The target was an anti-sigma factor antagonist from Micrococcales.

Target sequence: MKLDVTPLDEAGAVIVPRGRLTLTTAPQLRDAVTDLVDAGRTRLVVDLGSLEFVDSSGLGALVGGLRTTRAAGGDLRLANAAPQVATVLRLTNLDRVLRVHDDAATAFSDG

Starting antibody Fv, numbered sequentially along each chain: VH: QVQLQESGPGLVKPSETLSLTCTVSGFPVRLHRWHWVRQAPGKGLEWLGVIGIGGWTKYNTPFTSRLTISVDTSKNQFSLKLSSVTAADTAVYYCARGYGFALDHWGQGTLVTVSS VL: EIVLTQSPDFQSVTPKEKVTITCRASQSVESYLHWYQQKPDQSPKLLIKHASTLQSGIPSRFSGSGSGTDFTLTINSLEAEDAATYYCQQGYSKPFTFGQGTKLEIK

Co-folded model of the target and the binder:
């Protein structure tokens, strides 16, 4: 899994996983979130636009990232989930805690 | 207000590379998804591809070997390069902003003619 | 690739009448179906996103409905300024695809 990080203004960042977010690749996401939070970037967006697949381990990494960012006084939000990924989030009820935004740049527009 | 404007040569010779730039104002280009769409004269709309945050790209199947979409964050621009053009590539080219899975802002379009 | 087929290809319409345009997808696109208006020599303009959500600034006479494979754009009381070509677009799967277009003319 390739994982790109792009800084936002206002001490935030966008994380862009490419490919598959699964048991073997979930640690890359966890480490990226931890590293960003340790560097003071606590308002994180995971842009799912290049994610082809996610399983329960990948979902766990997203939930873990949410916990890590909130513990640091921030938040983790999702953006641009392909319809197939959005369906997985809805079927698992994770869309209730990990709201999917249409756009990464506006994911924190409402606070 | 987000505004997009295409620029580039209106005439390109066969076998050469078509190169267009979309200048974005009112929004940082690095923080969004950007599309290219074309329309041959008298024809419908054809989606060419998208570039997303961090530089990921997806191209329409017929163009995967010829098309490159890129971003220049310092100029707040994104670009299209289409190699090995023929008369079939004559079209109006639009840049557009993605919002969700729709295209909510469009440039005015620029006609590119491929002719000897 | 998901093919979108619009109907009709052309329609000549009297002002104030109701106009219906359909879009059929070759496979389910759920609600990821969008509608655009393109006037002569202009760029397309987003009217309806996600099957039924009216874009800001679009008159309320425009509405959209449907899900899955069958979608409808409705203009409830046609105005002269609505003469244009209308396109549906699916955003369910890349590559994004457009319908062939429906041209509306005013009688």
């Amino acid at each position: 899994m390739k994982l790109d990080v792009t800084p936002l203004d206002e001490a935030g960042a966008v994380i862009v996983p490419r490919g598959r977010l699964t048991l073997t690749t979930a640690p890359q996401l966890r480490d990226a979130v931890t590293d960003l939070v340790d560097a003071g970037r606590t308002r994180l967006v995971v842009d799912l636009g290049s994610l082809e697949f996610v399983d329960s381990s990948g979902l766990g990494a997203l939930v873990g990232g949410l916990r890590t960012t909130r513990a640091a006084g921030g938040d983790l939000r999702l953006a641009n989930a392909a319809p197939q990924v959005a369906t997985v989030l809805r079927l698992t009820n994770l869309d209730r805690v990990l709201r999917v935004h249409d756009d990464a740049a506006t994911a924190f527009s409402d606070g | 207000q987000v505004q997009l404007q295409e620029s580039g040569p209106g005439l390109v010779k066969p076998s050469e590379t078509l190169s267009l730039t979309c200048t974005v104002s009112g929004f940082p280009v690095r923080l969004h998804r950007w599309h290219w769409v074309r329309q041959a004269p008298g024809k419908g709309l054809e989606w060419l591809g998208v570039i997303g945050i961090g530089g990921w790209t997806k191209y329409n199947t017929p163009f995967t070997s010829r098309l490159t979409i890129s971003v220049d964050t310092s100029k707040n621009q994104f670009s299209l390069k289409l190699s090995s053009v023929t008369a079939a590539d004559t079209a109006v080219y639009y840049c557009a902003r993605g919002y969700g899975f729709a295209l909510d802002h469009w440039g005015q379009g620029t006609l590119v003619t491929v002719s000897s | 690739e998901i093919v979108l087929t619009q109907s009709p290809d052309f329609q000549s319409v009297t002002p104030k009448e109701k106009v219906t345009i359909t879009c059929r997808a070759s496979q389910s696109v759920e609600s990821y179906l969008h509608w655009y208006q393109q006037k002569p020599d202009q760029s397309p303009k987003l009217l309806i996103k996600h099957a039924s959500t009216l874009q800001s600034g679009i008159p309320s006479r425009f509405s959209g409905s449907g899900s899955g494979t069958d979608f409808t754009l409705t203009i409830n009381s046609l105005e002269a300024e609505d003469a244009a070509t209308y396109y549906c677009q699916q955003g369910y799967s890349k590559p994004f695809t457009f319908g062939q277009g429906t041209k509306l003319e005013i009688k």

All structures and binding outcomes described here are computational predictions, and none has been measured.

## Mutant 1: heavy F101I

Heavy F101I was classed as strongly affinity-reducing in the prediction. In the starting design, which served as the first template, heavy Phe101 in CDR-H3 lay against target Ala81, Ala82 and Pro83. The mutant could not be placed reliably on the target, suggesting that a smaller, branched side chain could not cover this patch as a flat ring did.

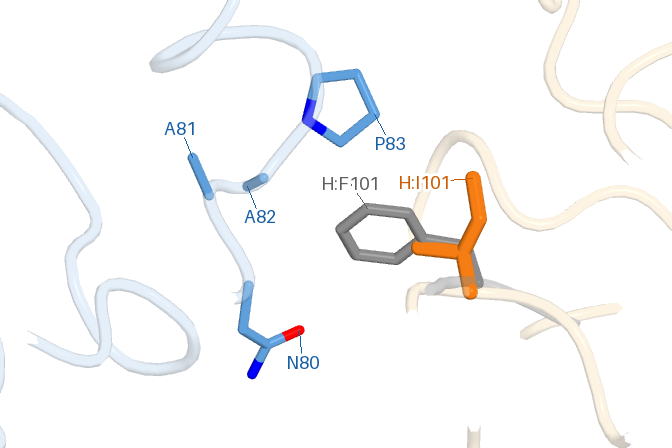
Heavy F101I laid onto the template's pose, with the old side chain gray, the new one orange and target Asn80 to Pro83 blue. Throughout, dashed lines are the polar contacts of just the one model drawn; the text follows the consensus of the predictions, so the two can differ.

## Mutant 2: heavy G54Q

The binder bearing heavy G54Q fell far below the template in predicted binding. Heavy Gly54 in CDR-H2 had hydrogen-bonded through its backbone to target Arg18. Glutamine left the binding mode uncertain, perhaps because a side chain crowded this close approach.

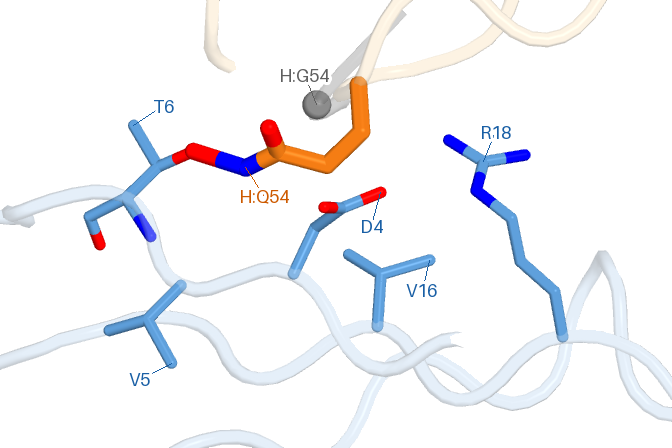
Heavy G54Q with target Asp4, Thr6, Val16 and Arg18.

## Mutant 3: heavy G54E

With heavy G54E, predicted binding weakened sharply. Again there was no dependable model in which to find the backbone bond to target Arg18. Neutral and charged replacements fared alike, pointing to a need for glycine's small size or backbone freedom.

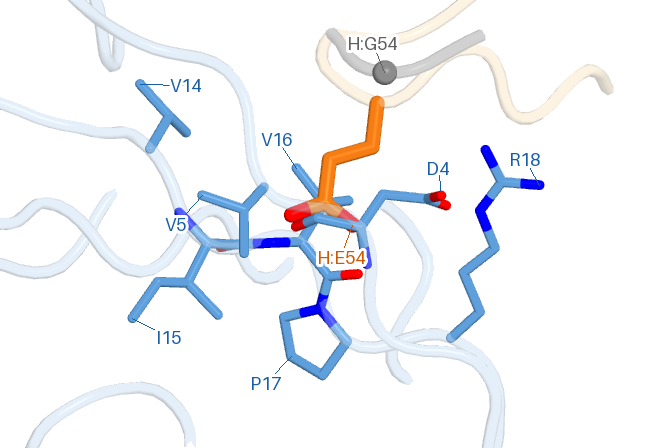
Heavy G54E overlaid on the template's pose, with target Asp4, Val5 and Val14 to Arg18.

## Mutant 4: heavy R30T

Heavy R30T was predicted to be strongly affinity-reducing. Heavy Arg30 in CDR-H1 had formed a hydrogen bond to the backbone of target Pro7, whereas the mutant gave no convincing complex. Threonine can also donate a hydrogen bond, but may have been too short here.

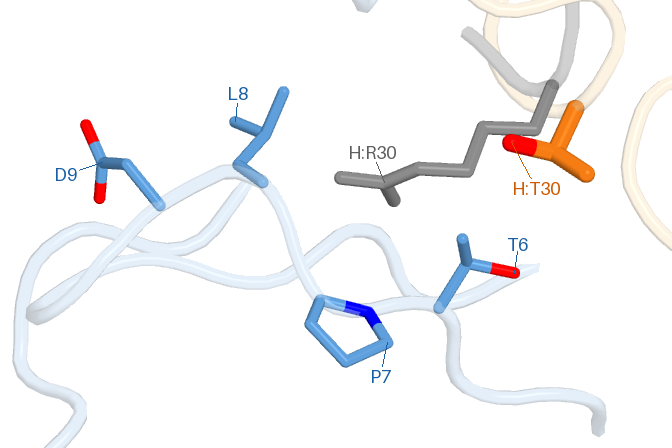
Heavy R30T with target Thr6 to Asp9.

## Mutant 5: heavy I53L

The binder bearing heavy I53L was computed to underperform the template by a wide margin. Heavy Ile53 in CDR-H2 had rested on target Val14 and Val16, and with leucine the docking became doubtful. The two side chains share size and hydrophobicity, so the fit probably depended on where they branch.

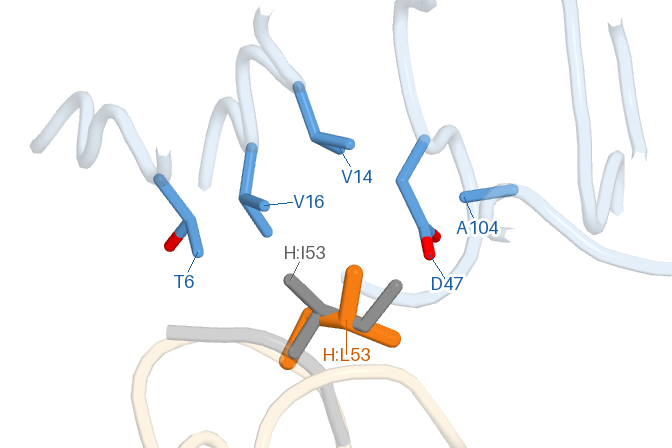
Heavy I53L with target Val14, Val16 and their neighbours.

## Mutant 6: light Y32V

With light Y32V, modelled binding dropped steeply. Light Tyr32 in CDR-L1 had leaned on target Pro83, and valine yielded no trustworthy arrangement. Aromatic faces pair well with proline rings, a contact that valine presumably could not reproduce.

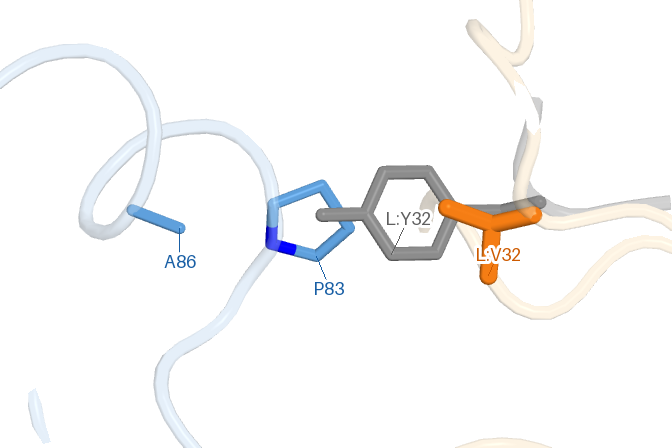
Light Y32V with target Pro83 and Ala86.

## Mutant 7: heavy L31K

The prediction classed heavy L31K as strongly affinity-reducing. Heavy Leu31 in CDR-H1 had made a hydrophobic contact with target Leu8. The mutant's position was unresolved, but a charged group beside a nonpolar surface was a plausible cost.

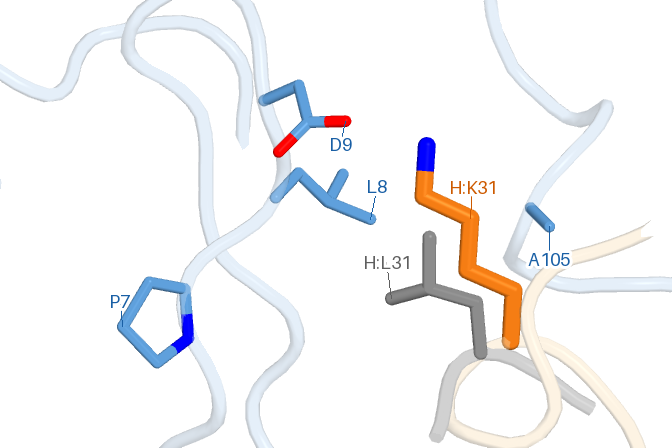
Heavy L31K laid onto the template's pose, with target Pro7, Leu8, Asp9 and Ala105.

## Mutant 8: heavy H32Y

The binder bearing heavy H32Y underperformed the template in predicted binding. Heavy His32 in CDR-H1 had sat against target Asp103 and hydrogen-bonded to it. Tyrosine gave no reliable structure of the complex, and its greater length may have misplaced the hydrogen-bonding group.

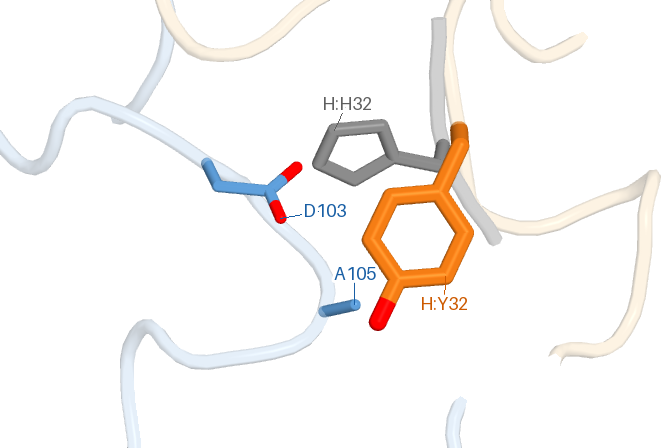
Heavy H32Y with target Asp103 and Ala105.

## Mutant 9: light Y92Q

With light Y92Q, binding was expected to weaken greatly. Light Tyr92 in CDR-L3 had been another ring against target Pro83. No clear binding mode emerged with glutamine, whose flexible, polar side chain probably offered the proline a poorer surface.

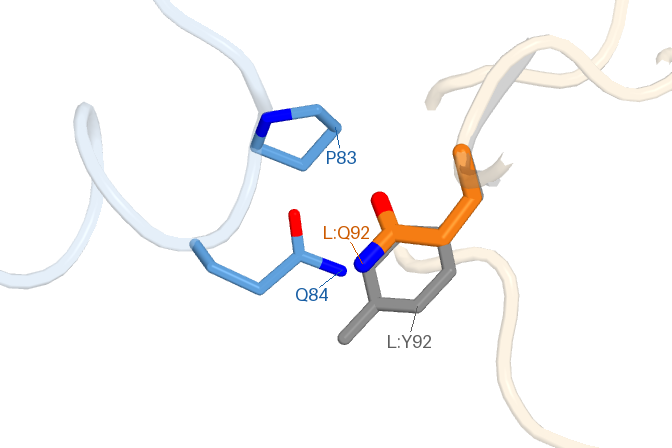
Light Y92Q overlaid on the template's pose, with target Pro83 and Gln84.

## Mutant 10: heavy F101W

Heavy F101W was classed as affinity-enhancing in the prediction and became the template. Tryptophan kept the contacts with target Ala81 and Ala82, reached Gly49 and added a hydrogen bond to the Ala81 backbone. Its contact with target Pro83 was absent in this model, as was that of heavy Phe27 with target Ala105. The broader ring, with an NH donor that phenylalanine lacks, apparently outweighed those losses.

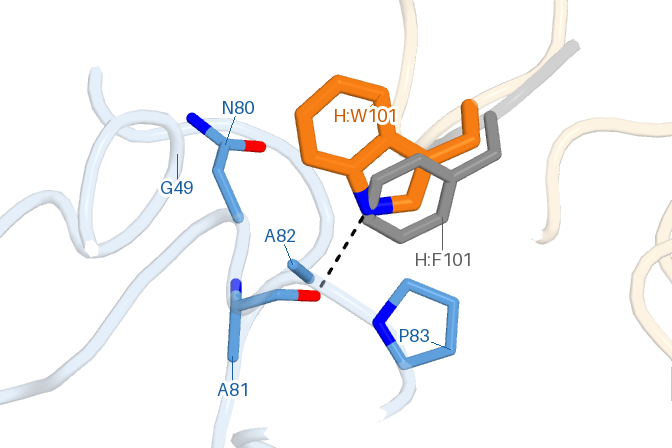
Heavy F101W with target Gly49 and Asn80 to Pro83.

## Mutant 11: light Y92I

The binder bearing light Y92I trailed the template badly in computed binding. The change removed a ring from beside target Pro83 and left the complex poorly defined. Since isoleucine and glutamine both fell short, the position seemed to need aromatic shape beyond simple hydrophobicity.

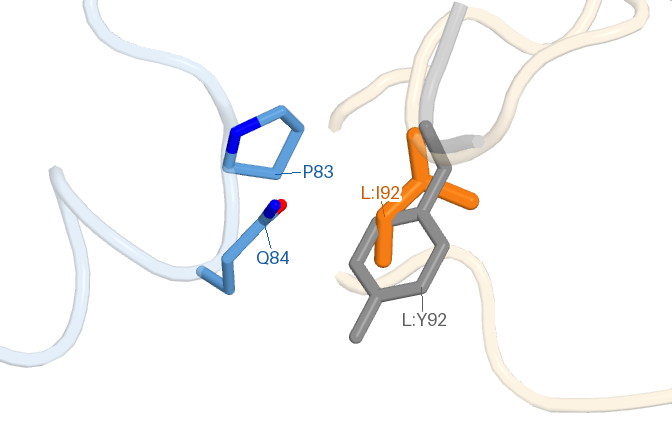
Light Y92I with target Pro83 and Gln84.

## Mutant 12: heavy W56G

With heavy W56G, predicted binding weakened sharply. Heavy Trp56 in CDR-H2 had covered target Arg18, Gly49 and Ser50, and without it the antibody could not be docked with confidence. This template evidently relied on that coverage.

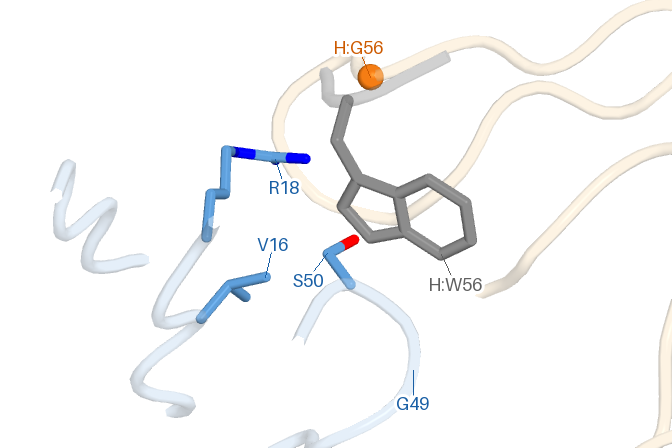
Heavy W56G with target Val16, Arg18, Gly49 and Ser50.

## Mutant 13: heavy R33Y

Heavy R33Y was predicted to be strongly affinity-enhancing and joined F101W in the template. Heavy Arg33 in CDR-H1 had touched and hydrogen-bonded to target Asn80. Tyrosine lay against both Asn80 and Asp47 of the target and hydrogen-bonded to Asp47 instead. A rigid ring presenting a hydroxyl to the carboxylate probably suited this spot better than a flexible arginine. The gain came although heavy Leu31 lost contact with target Leu8, and heavy Trp56 with target Gly49.

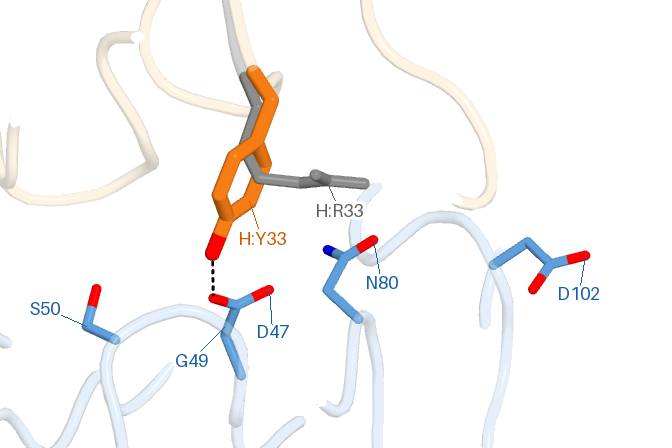
Heavy R33Y with target Asp47, Gly49, Ser50, Asn80 and Asp102.

## Mutant 14: heavy G55E

The binder bearing heavy G55E performed like the template in the prediction, and the change was not kept. Neither residue at this CDR-H2 position made a lasting target contact, which may explain the tolerance. Heavy Trp56 regained its contact with target Gly49, without evident benefit.

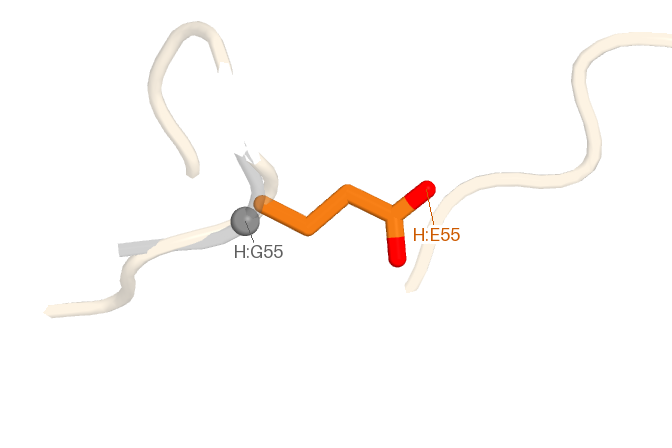
Heavy G55E, with no target residue near enough to be drawn.

## Mutant 15: heavy W56G

With heavy W56G, now made alongside heavy Tyr33, predicted binding improved, and the change was carried forward. Heavy Trp56 had lain against target Arg18 and Ser50, whereas glycine only grazed Arg18, so the contacts did not explain the gain.

Only R33Y distinguished this mutant from mutant 12. Heavy Tyr33 may have anchored the region near target Gly49 and turned the bulky tryptophan into a hindrance. The effect of a change could thus reverse with its template.

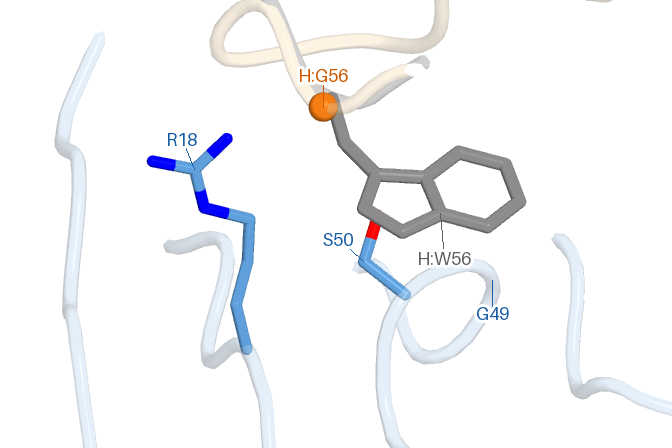
Heavy W56G with target Arg18, Gly49 and Ser50.

## Mutant 16: heavy R97Q

Heavy R97Q was computed to be strongly affinity-reducing. In this template, heavy Arg97 in CDR-H3 formed a salt bridge with target Asp103, while neutral glutamine made no stable contact. Heavy Tyr99 also parted from target Asp102, and heavy Trp101 from target Asn80, suggesting that the charge pair helped seat the loop. Renewed contact between heavy Leu31 and target Leu8 did not compensate.

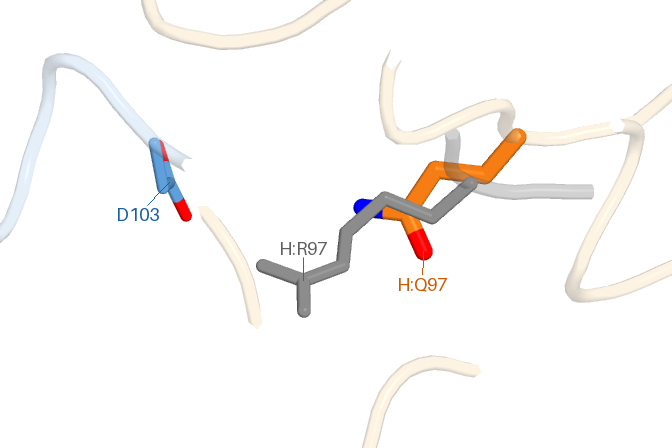
Heavy R97Q with target Asp103.

## Mutant 17: light Y92W

The binder bearing light Y92W roughly matched the template in predicted binding, so tyrosine stayed. Tryptophan preserved the contact with target Pro83 and the hydrogen bond from its own backbone to target Gln84. Added packing against Gln84 brought no clear advantage, and either aromatic ring appeared sufficient.

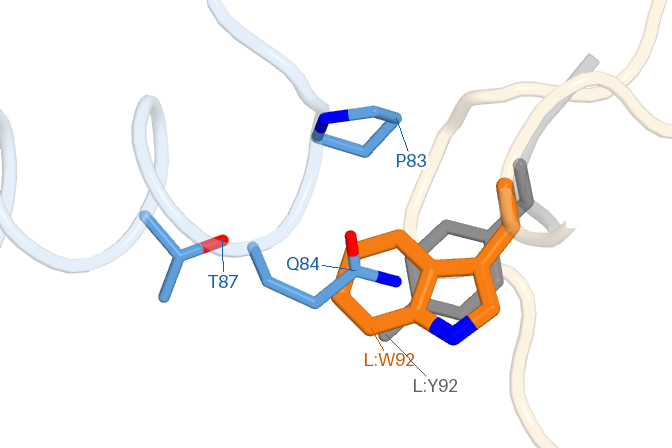
Light Y92W with target Pro83, Gln84 and Thr87.

## Mutant 18: heavy W101L

With heavy W101L, modelled binding fell steeply. Heavy Trp101 had by now spanned target Gly49 and Asn80 to Pro83, while hydrogen-bonding to the Ala81 backbone. Leucine, like isoleucine earlier, gave no credible complex, consistent with a need for a broad aromatic face.

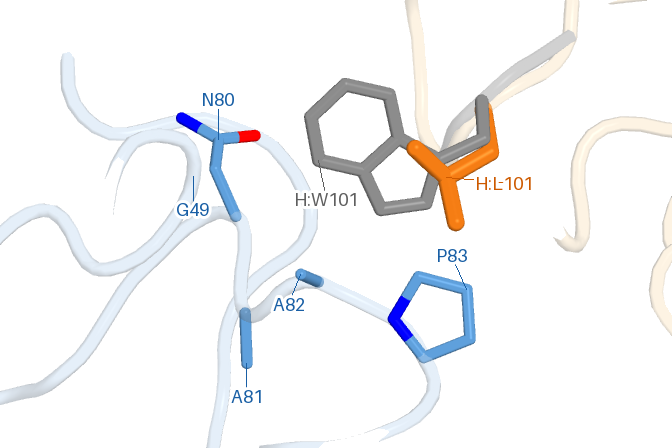
Heavy W101L laid onto the template's pose, with target Gly49 and Asn80 to Pro83.

## The final design

Mutant 15 was the best design overall. It combined heavy R33Y, W56G and F101W and was predicted to bind far better than the start, with a confidently modelled interface.

Final sequence: VH: QVQLQESGPGLVKPSETLSLTCTVSGFPVRLHYWHWVRQAPGKGLEWLGVIGIGGGTKYNTPFTSRLTISVDTSKNQFSLKLSSVTAADTAVYYCARGYGWALDHWGQGTLVTVSS VL: EIVLTQSPDFQSVTPKEKVTITCRASQSVESYLHWYQQKPDQSPKLLIKHASTLQSGIPSRFSGSGSGTDFTLTINSLEAEDAATYYCQQGYSKPFTFGQGTKLEIK

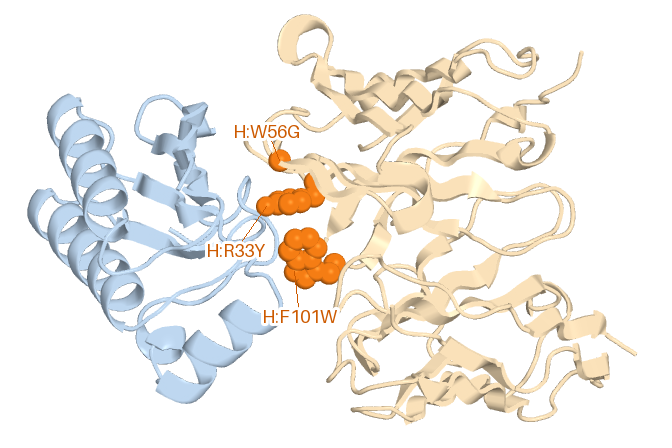
The final complex, with the target pale blue, the binder pale orange and the side chains that differ from the start as orange spheres.

## What this target wanted

The predictions favored aromatic rings around target Ala81 to Pro83: tryptophan at heavy 101, tyrosine at light 32, and tyrosine or tryptophan at light 92. They also favored specific partners for two target carboxylates, heavy Tyr33 for Asp47 and heavy Arg97 for Asp103. In the final model, heavy Tyr99 rested on target Asp102 and Asp103, and light Glu30 formed a hydrogen bond with target Thr87 and a salt bridge with target Arg90, although neither antibody position was varied.

Heavy Arg30, Leu31, His32, Ile53 and Gly54 were each preferred to the replacements tried in the starting design. Glycine at heavy 56 was favored only once heavy Tyr33 was present. The predictions argued against non-aromatic replacements for the rings around target Pro83, long side chains at heavy 54, lysine at heavy 31, and swapping the arginine at heavy 30 or 97 for a shorter, neutral residue.